# A nanobody against a bacterial glycine–tRNA ligase

The target, from a bacterial glycine–tRNA ligase: MTVAVLPLVKKDGIAEVAKELELSLREEFTTFFDLSGAIGRRYRRMDEIGTPYCITVDYQSLDDRTVTLRYRDSMEQVRIGMDEIVSAIKEANKNYKRVEK

The starting nanobody: EVQLVESGGGLVRAGGSLRLSCAASLRGYSISTSTFGWFRQDPGKEREFVAAIYWKDGRASYPDSVKGRFTISKDNARNAVYLQMNNLKPEDTAVYYCAVMAFPIGPDGPDLYWGQGTQVTVSS

Predicted structure:
């Protein structure tokens, strides 16, 4: 399953935290990392290529190590700890029906 | 449509207090999953992060420069966010902006919106 990791902005340490997170998630998932353009455009690009999960790293992440996680198919969005991402996605994958073939 | 309207700025002596307000209208967006923030900017400089709050659970975040002096809060009934600024210093002088990262109802990704700003001036 593919996870996009999207820093809100390029500055104030946010992109660096997002890259660190993206690299750690590569051990479990295929990942994308995207800094190009406004955050909403990046989400649209990820949706167009079929990316089921988008994570935004923002200013709150720098303080409490939480992120937003958006599920493409349900359009649900939650804020969770960085240490909860792998388990949250694995649980979502168990309930997710995929079109095969 | 997202509209953010700041108020409460003004002139205050060092050591004083101000409370900024940000009234939010989020038509077509989910406020419960939104993250609101306050930023400030001196002329010719980049905007500086001051505070953030996650609407759903009220979890707040601050940089060290304002911790213990500034408090961000929300009012669910008024769809408003506040910044209580205590023990103000001349270096807190800036234009303060309300911001929100909000997810639309529907399939699109989030957007980041800004208010027009309110001036805070702290005199010695």

Residues are numbered sequentially along each chain, not by an antibody scheme. All structures and outcomes were computed, with each change judged from a predicted complex rather than an experiment.

The site spanned a target helix bearing Ile39, Gly40 and Tyr43, a helical stretch bearing Tyr59, Gln60 and Asp63, strands bearing Arg70, Gln77 and Arg79, and a loop bearing Leu8 and Lys11. The binder's CDR3 lay across the Tyr43 helix and the strands, CDR1 hydrogen-bonded to Gln77 and Arg79, and CDR2 met Gln60 and Asp63. Its framework reached Tyr59, Lys11 and Asp63.

Each mutant was built on and compared with the best design so far, called the template. Changes came in pairs, so their individual roles could only be inferred.

## R59H + G109E

With R59H + G109E, the binder was expected to bind less tightly. In the template, Arg59 of CDR2 made a backbone hydrogen bond to target Gln60, while Gly109 of CDR3 grazed target Gly40, Tyr43 and Arg70. The mutant could not be placed reliably, so no new contacts explained the loss. The starting design remained the template.

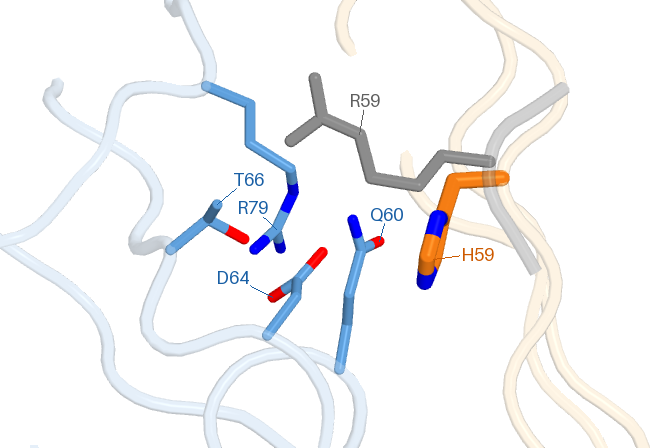
R59H near target Gln60, Asp64 and Arg79, with the old side chain gray, the new one orange and target residues blue. Only one of the repeated predictions is pictured each time, with dashes for its possible hydrogen bonds; some don't hold up in repeat predictions, and the text doesn't count them.

## T35A + Y54R

The prediction was that T35A + Y54R greatly weakened binding. Binder Thr35 had hydrogen-bonded to target Arg79, and binder Tyr54 had rested against the same arginine. Alanine has no hydroxyl, and the incoming arginine may have been repelled by Arg79, though the mutant's position was too uncertain to tell.

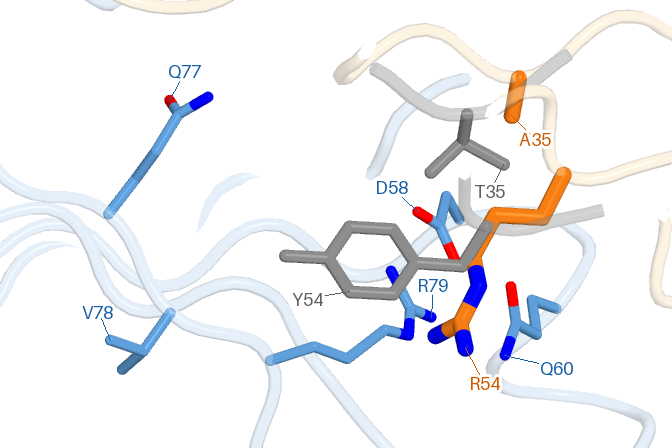
T35A and Y54R near target Gln60, Gln77 and Arg79.

## F103Y + L112M

Predicted binding, given F103Y + L112M, dropped. In CDR3, Phe103 had nestled against target Tyr43, Arg70 and Gln77, whereas Leu112 had no consistent partner. Tyrosine adds a hydroxyl that is costly to bury without a hydrogen bond, but with no dependable model of the complex, methionine could not be excluded as the cause.

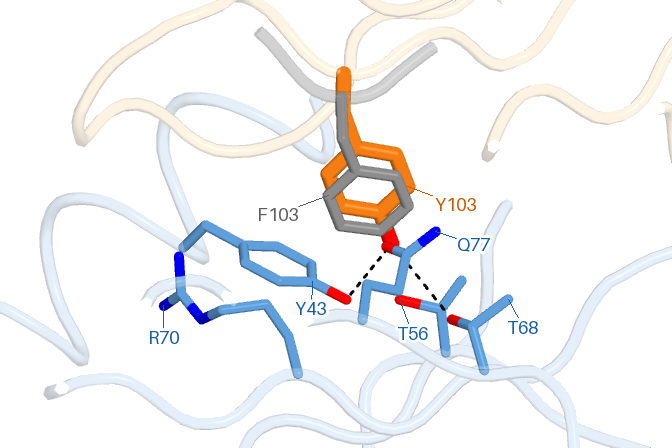
F103Y among target Tyr43, Thr68, Arg70 and Gln77.

## G109E + D111E

With G109E + D111E, the binder was expected to bind more tightly. Both CDR3 positions had only skimmed the target's helix around Gly40. Now Glu109 lay against Gly40 and formed a salt bridge with target Arg44, while Glu111, one carbon longer than aspartate, hydrogen-bonded to the Gly40 backbone. Reach and complementary charge probably both helped.

Binder Met101 traded target Thr56 for Ile39, binder Leu112 met target Leu8, and binder Ala52 met target Gln60. Since G109E had lost alongside R59H, its company evidently mattered. This mutant became the template.

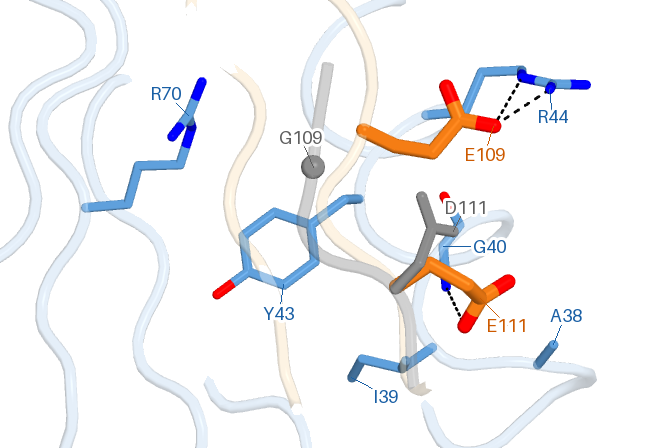
G109E and D111E beside target Gly40, Tyr43 and Arg44.

## T35Y + P107H

The model suggested that T35Y + P107H weakened binding severely. Binder Thr35 had touched target Gln60 and hydrogen-bonded to Arg79, and a bulky tyrosine may not have fitted there. Binder Pro107 only brushed target Met75, but its ring could have helped shape CDR3. No trustworthy complex emerged to test either idea.

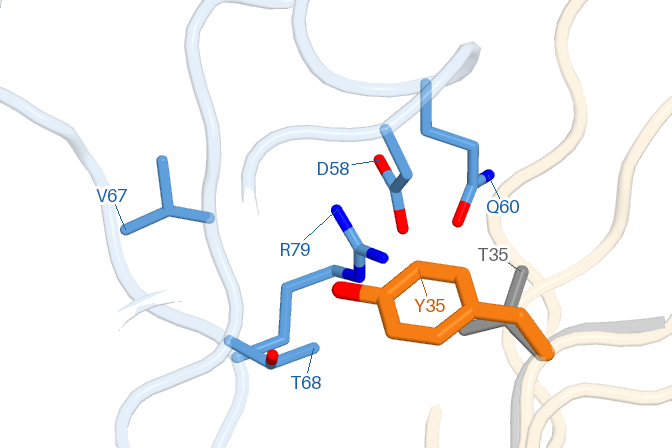
T35Y, overlaid on the template's pose, near target Asp58, Gln60 and Arg79.

## T35V + I53M

Computed binding, given T35V + I53M, fell sharply, and the binder's placement became unclear. Valine resembles threonine in shape but cannot hydrogen-bond to target Arg79. Binder Ile53 had little contact with target Gln60. Alanine, tyrosine and valine at position 35 had now all appeared in losing pairs, suggesting that a small hydroxyl side chain suited it in these templates.

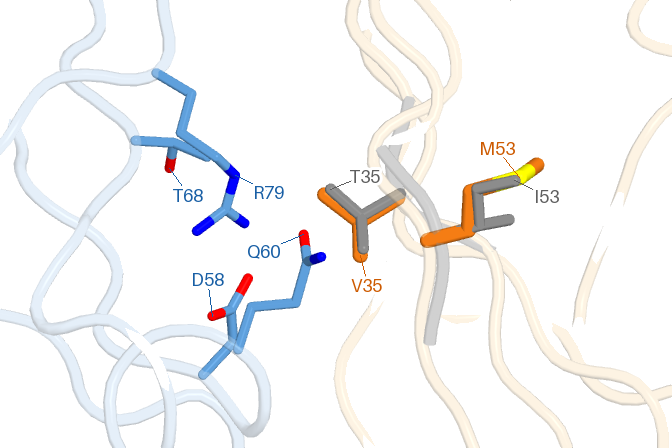
T35V and I53M, overlaid on the template's pose, near target Gln60 and Arg79.

## A60L + G106W

With A60L + G106W, the binder was expected to bind far less tightly. Binder Ala60 had sat at the fringe of target Gln60 and Asp63, and binder Gly106 at the fringe of Met75. Such slight contacts did not explain the loss, and no convincing pose was found. Glycine may have allowed a CDR3 turn that larger residues disfavor.

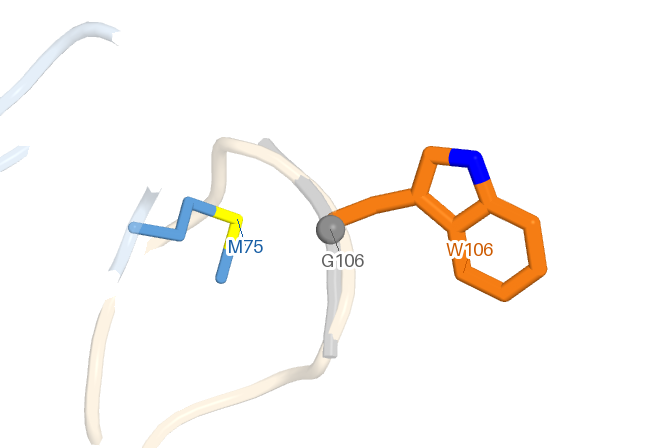
G106W beside target Met75.

## R59H + F103W

The prediction was that R59H + F103W greatly strengthened binding. Binder Trp103 kept phenylalanine's contacts with target Tyr43, Arg70 and Gln77 and also reached Thr68, so the larger ring plausibly filled this patch better. Binder Arg59 had made a backbone hydrogen bond to target Gln60 and a salt bridge with Asp64. His59 instead lay against both and hydrogen-bonded to target Asp63.

The gain came despite losing the bond from binder Thr35 to target Arg79, and the packing of binder Ala52 and Ser61 against target Gln60. R59H and G109E, unfavorable together earlier, now coexisted in the new template.

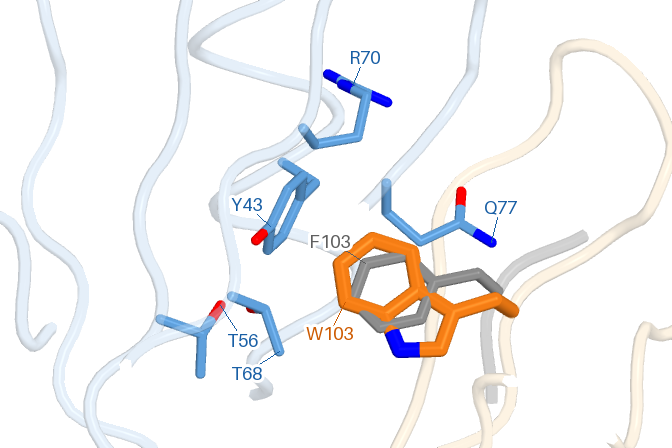
F103W among target Tyr43, Thr68, Arg70 and Gln77.

## S61R + L112T

Predicted binding, given S61R + L112T, dropped steeply. Binder Ser61 had lightly touched target Tyr59, Gln60 and Asp63, and binder Leu112 had grazed target Leu8 and Ile39. Arginine might have been too long despite the nearby acid, and threonine too short and polar for those greasy neighbors. The mutant's pose was unresolved.

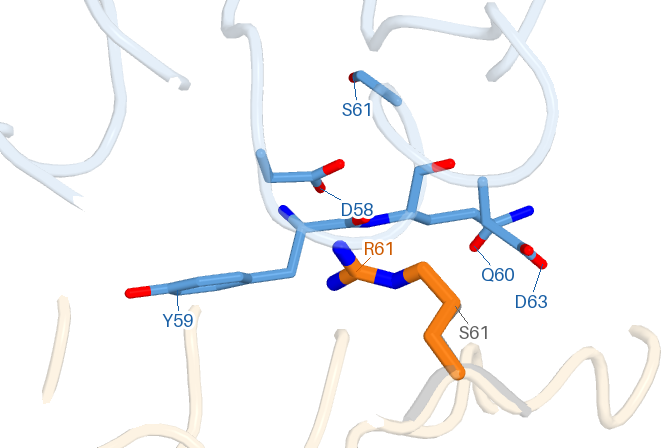
S61R, overlaid on the template's pose, near target Tyr59, Gln60 and Asp63.

## T33K + L112V

With T33K + L112V, the binder was expected to bind much more weakly, and it found no settled position. Thr33 in CDR1 had touched and hydrogen-bonded to target Gln77, an arrangement a long lysine would probably disturb. Valine kept binder position 112 hydrophobic but shortened its reach toward target Leu8 and Ile39.

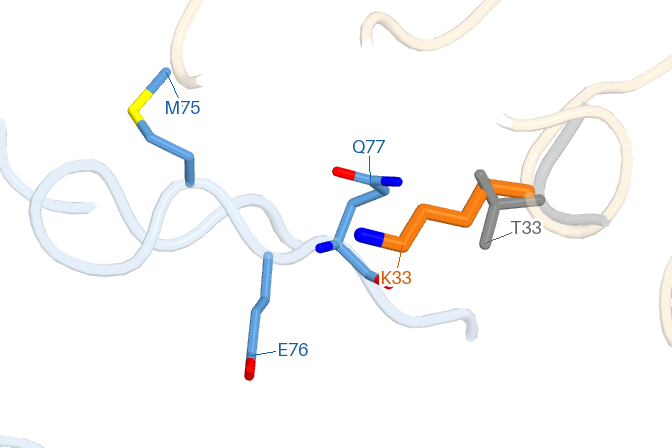
T33K, overlaid on the template's pose, near target Met75, Glu76 and Gln77.

## P110E + L112F

The model suggested that P110E + L112F weakened binding greatly. Binder Pro110 had rested against target Tyr43, but Glu110 found no lasting partner. Binder Phe112 did pack against target Leu8, yet the whole nanobody shifted. Its Ser61 gained contacts with target Tyr59 and Asp63, while its Thr33, Glu46 and His59 lost their respective links to target Gln77, Lys11 and Asp64. Proline's compact, rigid ring may have helped seat CDR3.

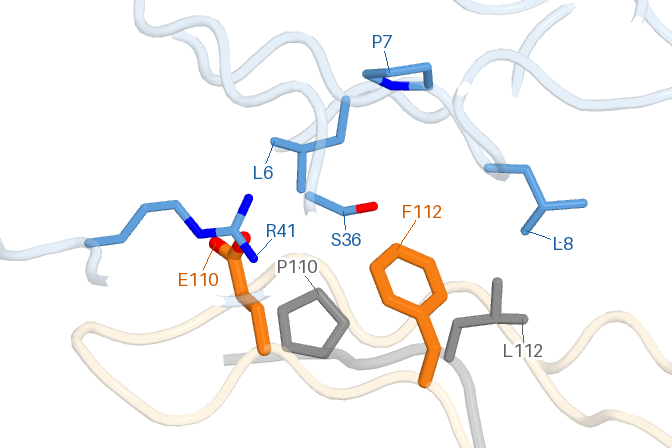
P110E and L112F near target Leu8, Ser36 and Arg41, with the old binder overlaid on the new pose.

## Y54N + A60Q

Computed binding, given Y54N + A60Q, rose. Binder Tyr54 had leaned on target Arg79, whereas Asn54 hydrogen-bonded to target Gln60, whose amide can both donate and accept. The binder's own new Gln60 only brushed target Asp63, as alanine had.

Nearby, binder Asp57 gained a hydrogen bond to target Gln60, binder Ser61 gained one to Asp63, and binder His59 moved its packing from Asp64 to Asp63. This richer polar network was the likely benefit, and the mutant became the template.

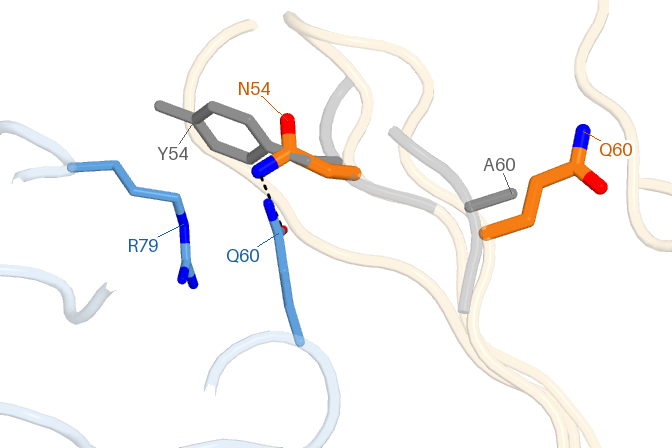
Y54N and A60Q near target Gln60 and Arg79.

## H59N + G106L

With H59N + G106L, the binder was expected to bind far less tightly. Binder His59 had lain against target Gln60 and Asp63 and hydrogen-bonded to the latter. Asparagine can hydrogen-bond too, but offers less surface. Replacing binder Gly106, near target Met75, again accompanied a large loss, though without a reliable complex neither change could be singled out.

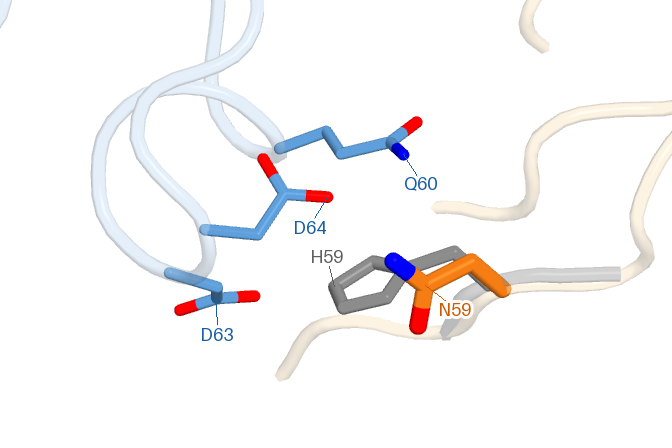
H59N, overlaid on the template's pose, near target Gln60, Asp63 and Asp64.

## S61D + L112I

The prediction was that S61D + L112I severely weakened binding. Binder Ser61 now sat against target Tyr59 and hydrogen-bonded to Asp63, so aspartate would have set one acid beside another. Isoleucine's different branching might also have disturbed binder Leu112's contact with target Leu8. The mutant's placement was too doubtful to check.

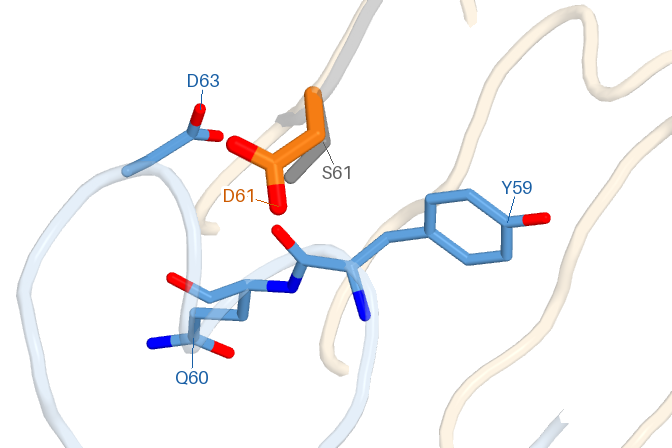
S61D, overlaid on the template's pose, near target Tyr59, Gln60 and Asp63.

## S61Q + P110Y

Predicted binding, given S61Q + P110Y, plunged, leaving no clear pose. Basic, acidic and neutral replacements for binder Ser61 had now all lost, hinting that space beside target Tyr59 and Asp63 mattered more than charge alone. Tyrosine also removed the proline ring that had met target Tyr43, which could equally explain the result.

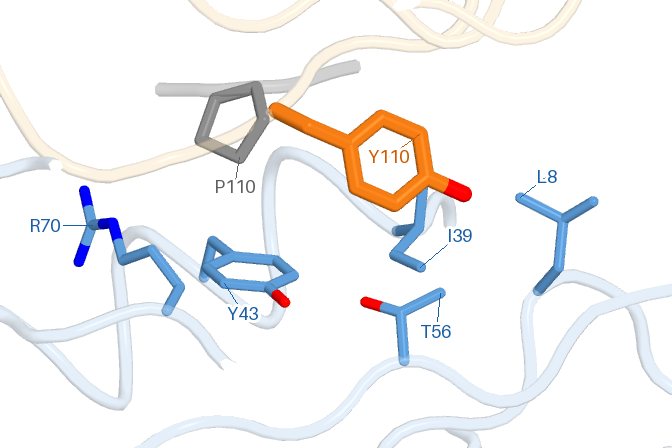
P110Y, overlaid on the template's pose, near target Ile39, Tyr43 and Arg70.

## W103S + E111F

With W103S + E111F, the binder was expected to bind much less tightly. Binder Ser103 hydrogen-bonded to target Gln77 but gave up tryptophan's broad packing across Tyr43, Thr68, Arg70 and Gln77. Binder Phe111 touched target Gly37 in place of glutamate's bond to the Gly40 backbone.

Binder Glu46 and Asp57 also lost their links to target Lys11 and Gln60. New backbone hydrogen bonds to target Arg70 and Gln77 apparently could not compensate.

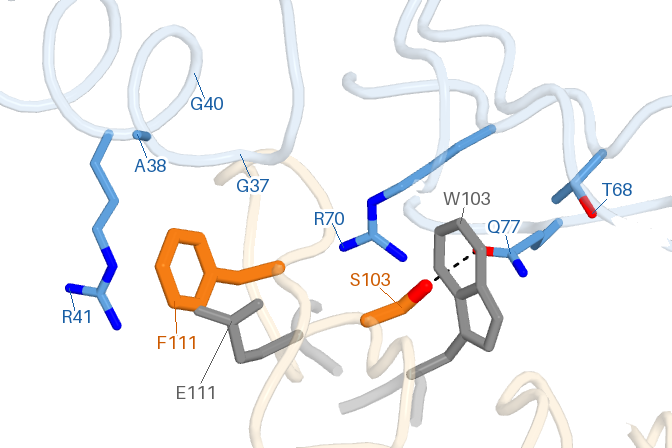
W103S and E111F near target Gly37, Gly40, Arg70 and Gln77.

## H59R + E109G

The model suggested that H59R + E109G, which restored two starting residues, greatly weakened binding. Binder Arg59 only skimmed target Gln60, Asp64 and Thr66, and the hydrogen bonds from binder positions 54, 57, 59 and 61 to target Gln60 and Asp63 disappeared. Binder Gly109 lost glutamate's packing against target Tyr43 and Arg44 and its salt bridge to the latter.

Binder Asp108 took over that bridge and Pro110 gained contacts with target Ile39 and Gly40, apparently not enough. The pair that had hurt the starting design was thus favored in this setting.

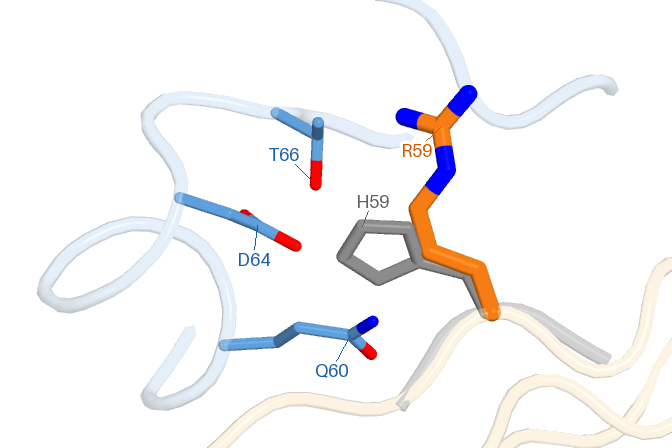
H59R near target Gln60, Asp64 and Thr66, with the old binder overlaid on the new pose.

## T33I + D57I

Computed binding, given T33I + D57I, dropped sharply. Binder Thr33 and Asp57 had hydrogen-bonded to target Gln77 and Gln60, respectively. Isoleucine's side chain can do neither, so both amides may have lost partners, although the mutant could not be positioned with confidence.

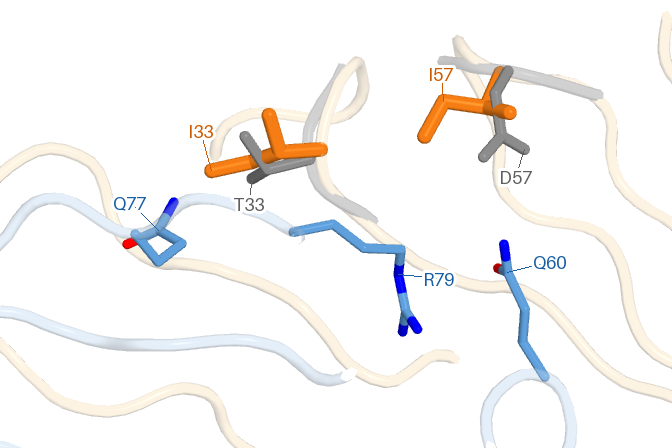
T33I and D57I, overlaid on the template's pose, near target Gln60, Gln77 and Arg79.

## E109N + E111W

With E109N + E111W, the binder was expected to bind far more weakly, and no credible complex formed. Asparagine lacked the charge and length with which binder Glu109 had reached target Arg44. Tryptophan replaced binder Glu111's hydrogen-bond acceptor at target Gly40 with a bulky ring. Either could have unseated CDR3, and the template stayed as it was.

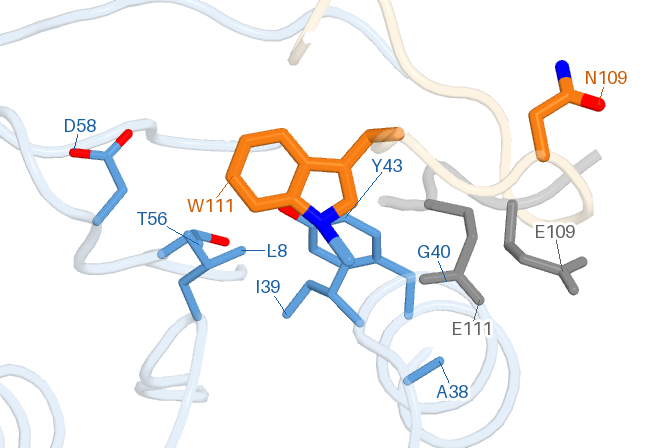
E109N and E111W near target Ile39, Gly40 and Tyr43.

## The final design and what the target wants

The best design carried Y54N + R59H + A60Q + F103W + G109E + D111E. It had a confidently modelled interface and was predicted to bind far better than the start.

Its sequence: EVQLVESGGGLVRAGGSLRLSCAASLRGYSISTSTFGWFRQDPGKEREFVAAINWKDGHQSYPDSVKGRFTISKDNARNAVYLQMNNLKPEDTAVYYCAVMAWPIGPDEPELYWGQGTQVTVSS

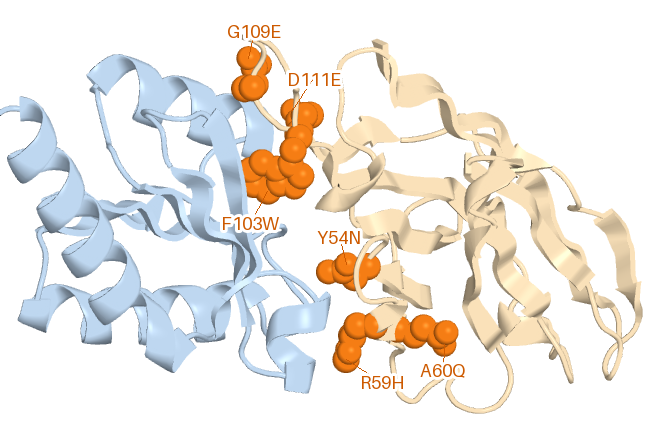
The whole final complex, with the target pale blue, the binder pale orange and side chains that differ from the start as orange spheres.

In CDR3, the predictions favor a large aromatic residue at 103, with tryptophan covering target Tyr43, Thr68, Arg70 and Gln77. They favor glutamates at 109 and 111, reaching target Arg44 and the Gly40 backbone. Pro110 rests against target Tyr43, while Met101 and Leu112 supply hydrophobic contact around target Leu8.

Elsewhere they favor compact polar side chains: Asn54 and Asp57 for target Gln60, His59 and Ser61 for target Asp63, and Thr33 for target Gln77. The framework contributes too, with Phe39 and Phe49 against target Tyr59, and Glu46 and the Arg47 backbone holding target Lys11, though these were never varied.

The predictions discourage enlarging binder Ser61 or Gly106, replacing Thr33, Thr35, Pro110 or Leu112, shrinking position 103, and putting aromatics at 111. Each preference rests on paired changes, and as positions 59 and 109 showed, it may reverse when the surrounding residues differ.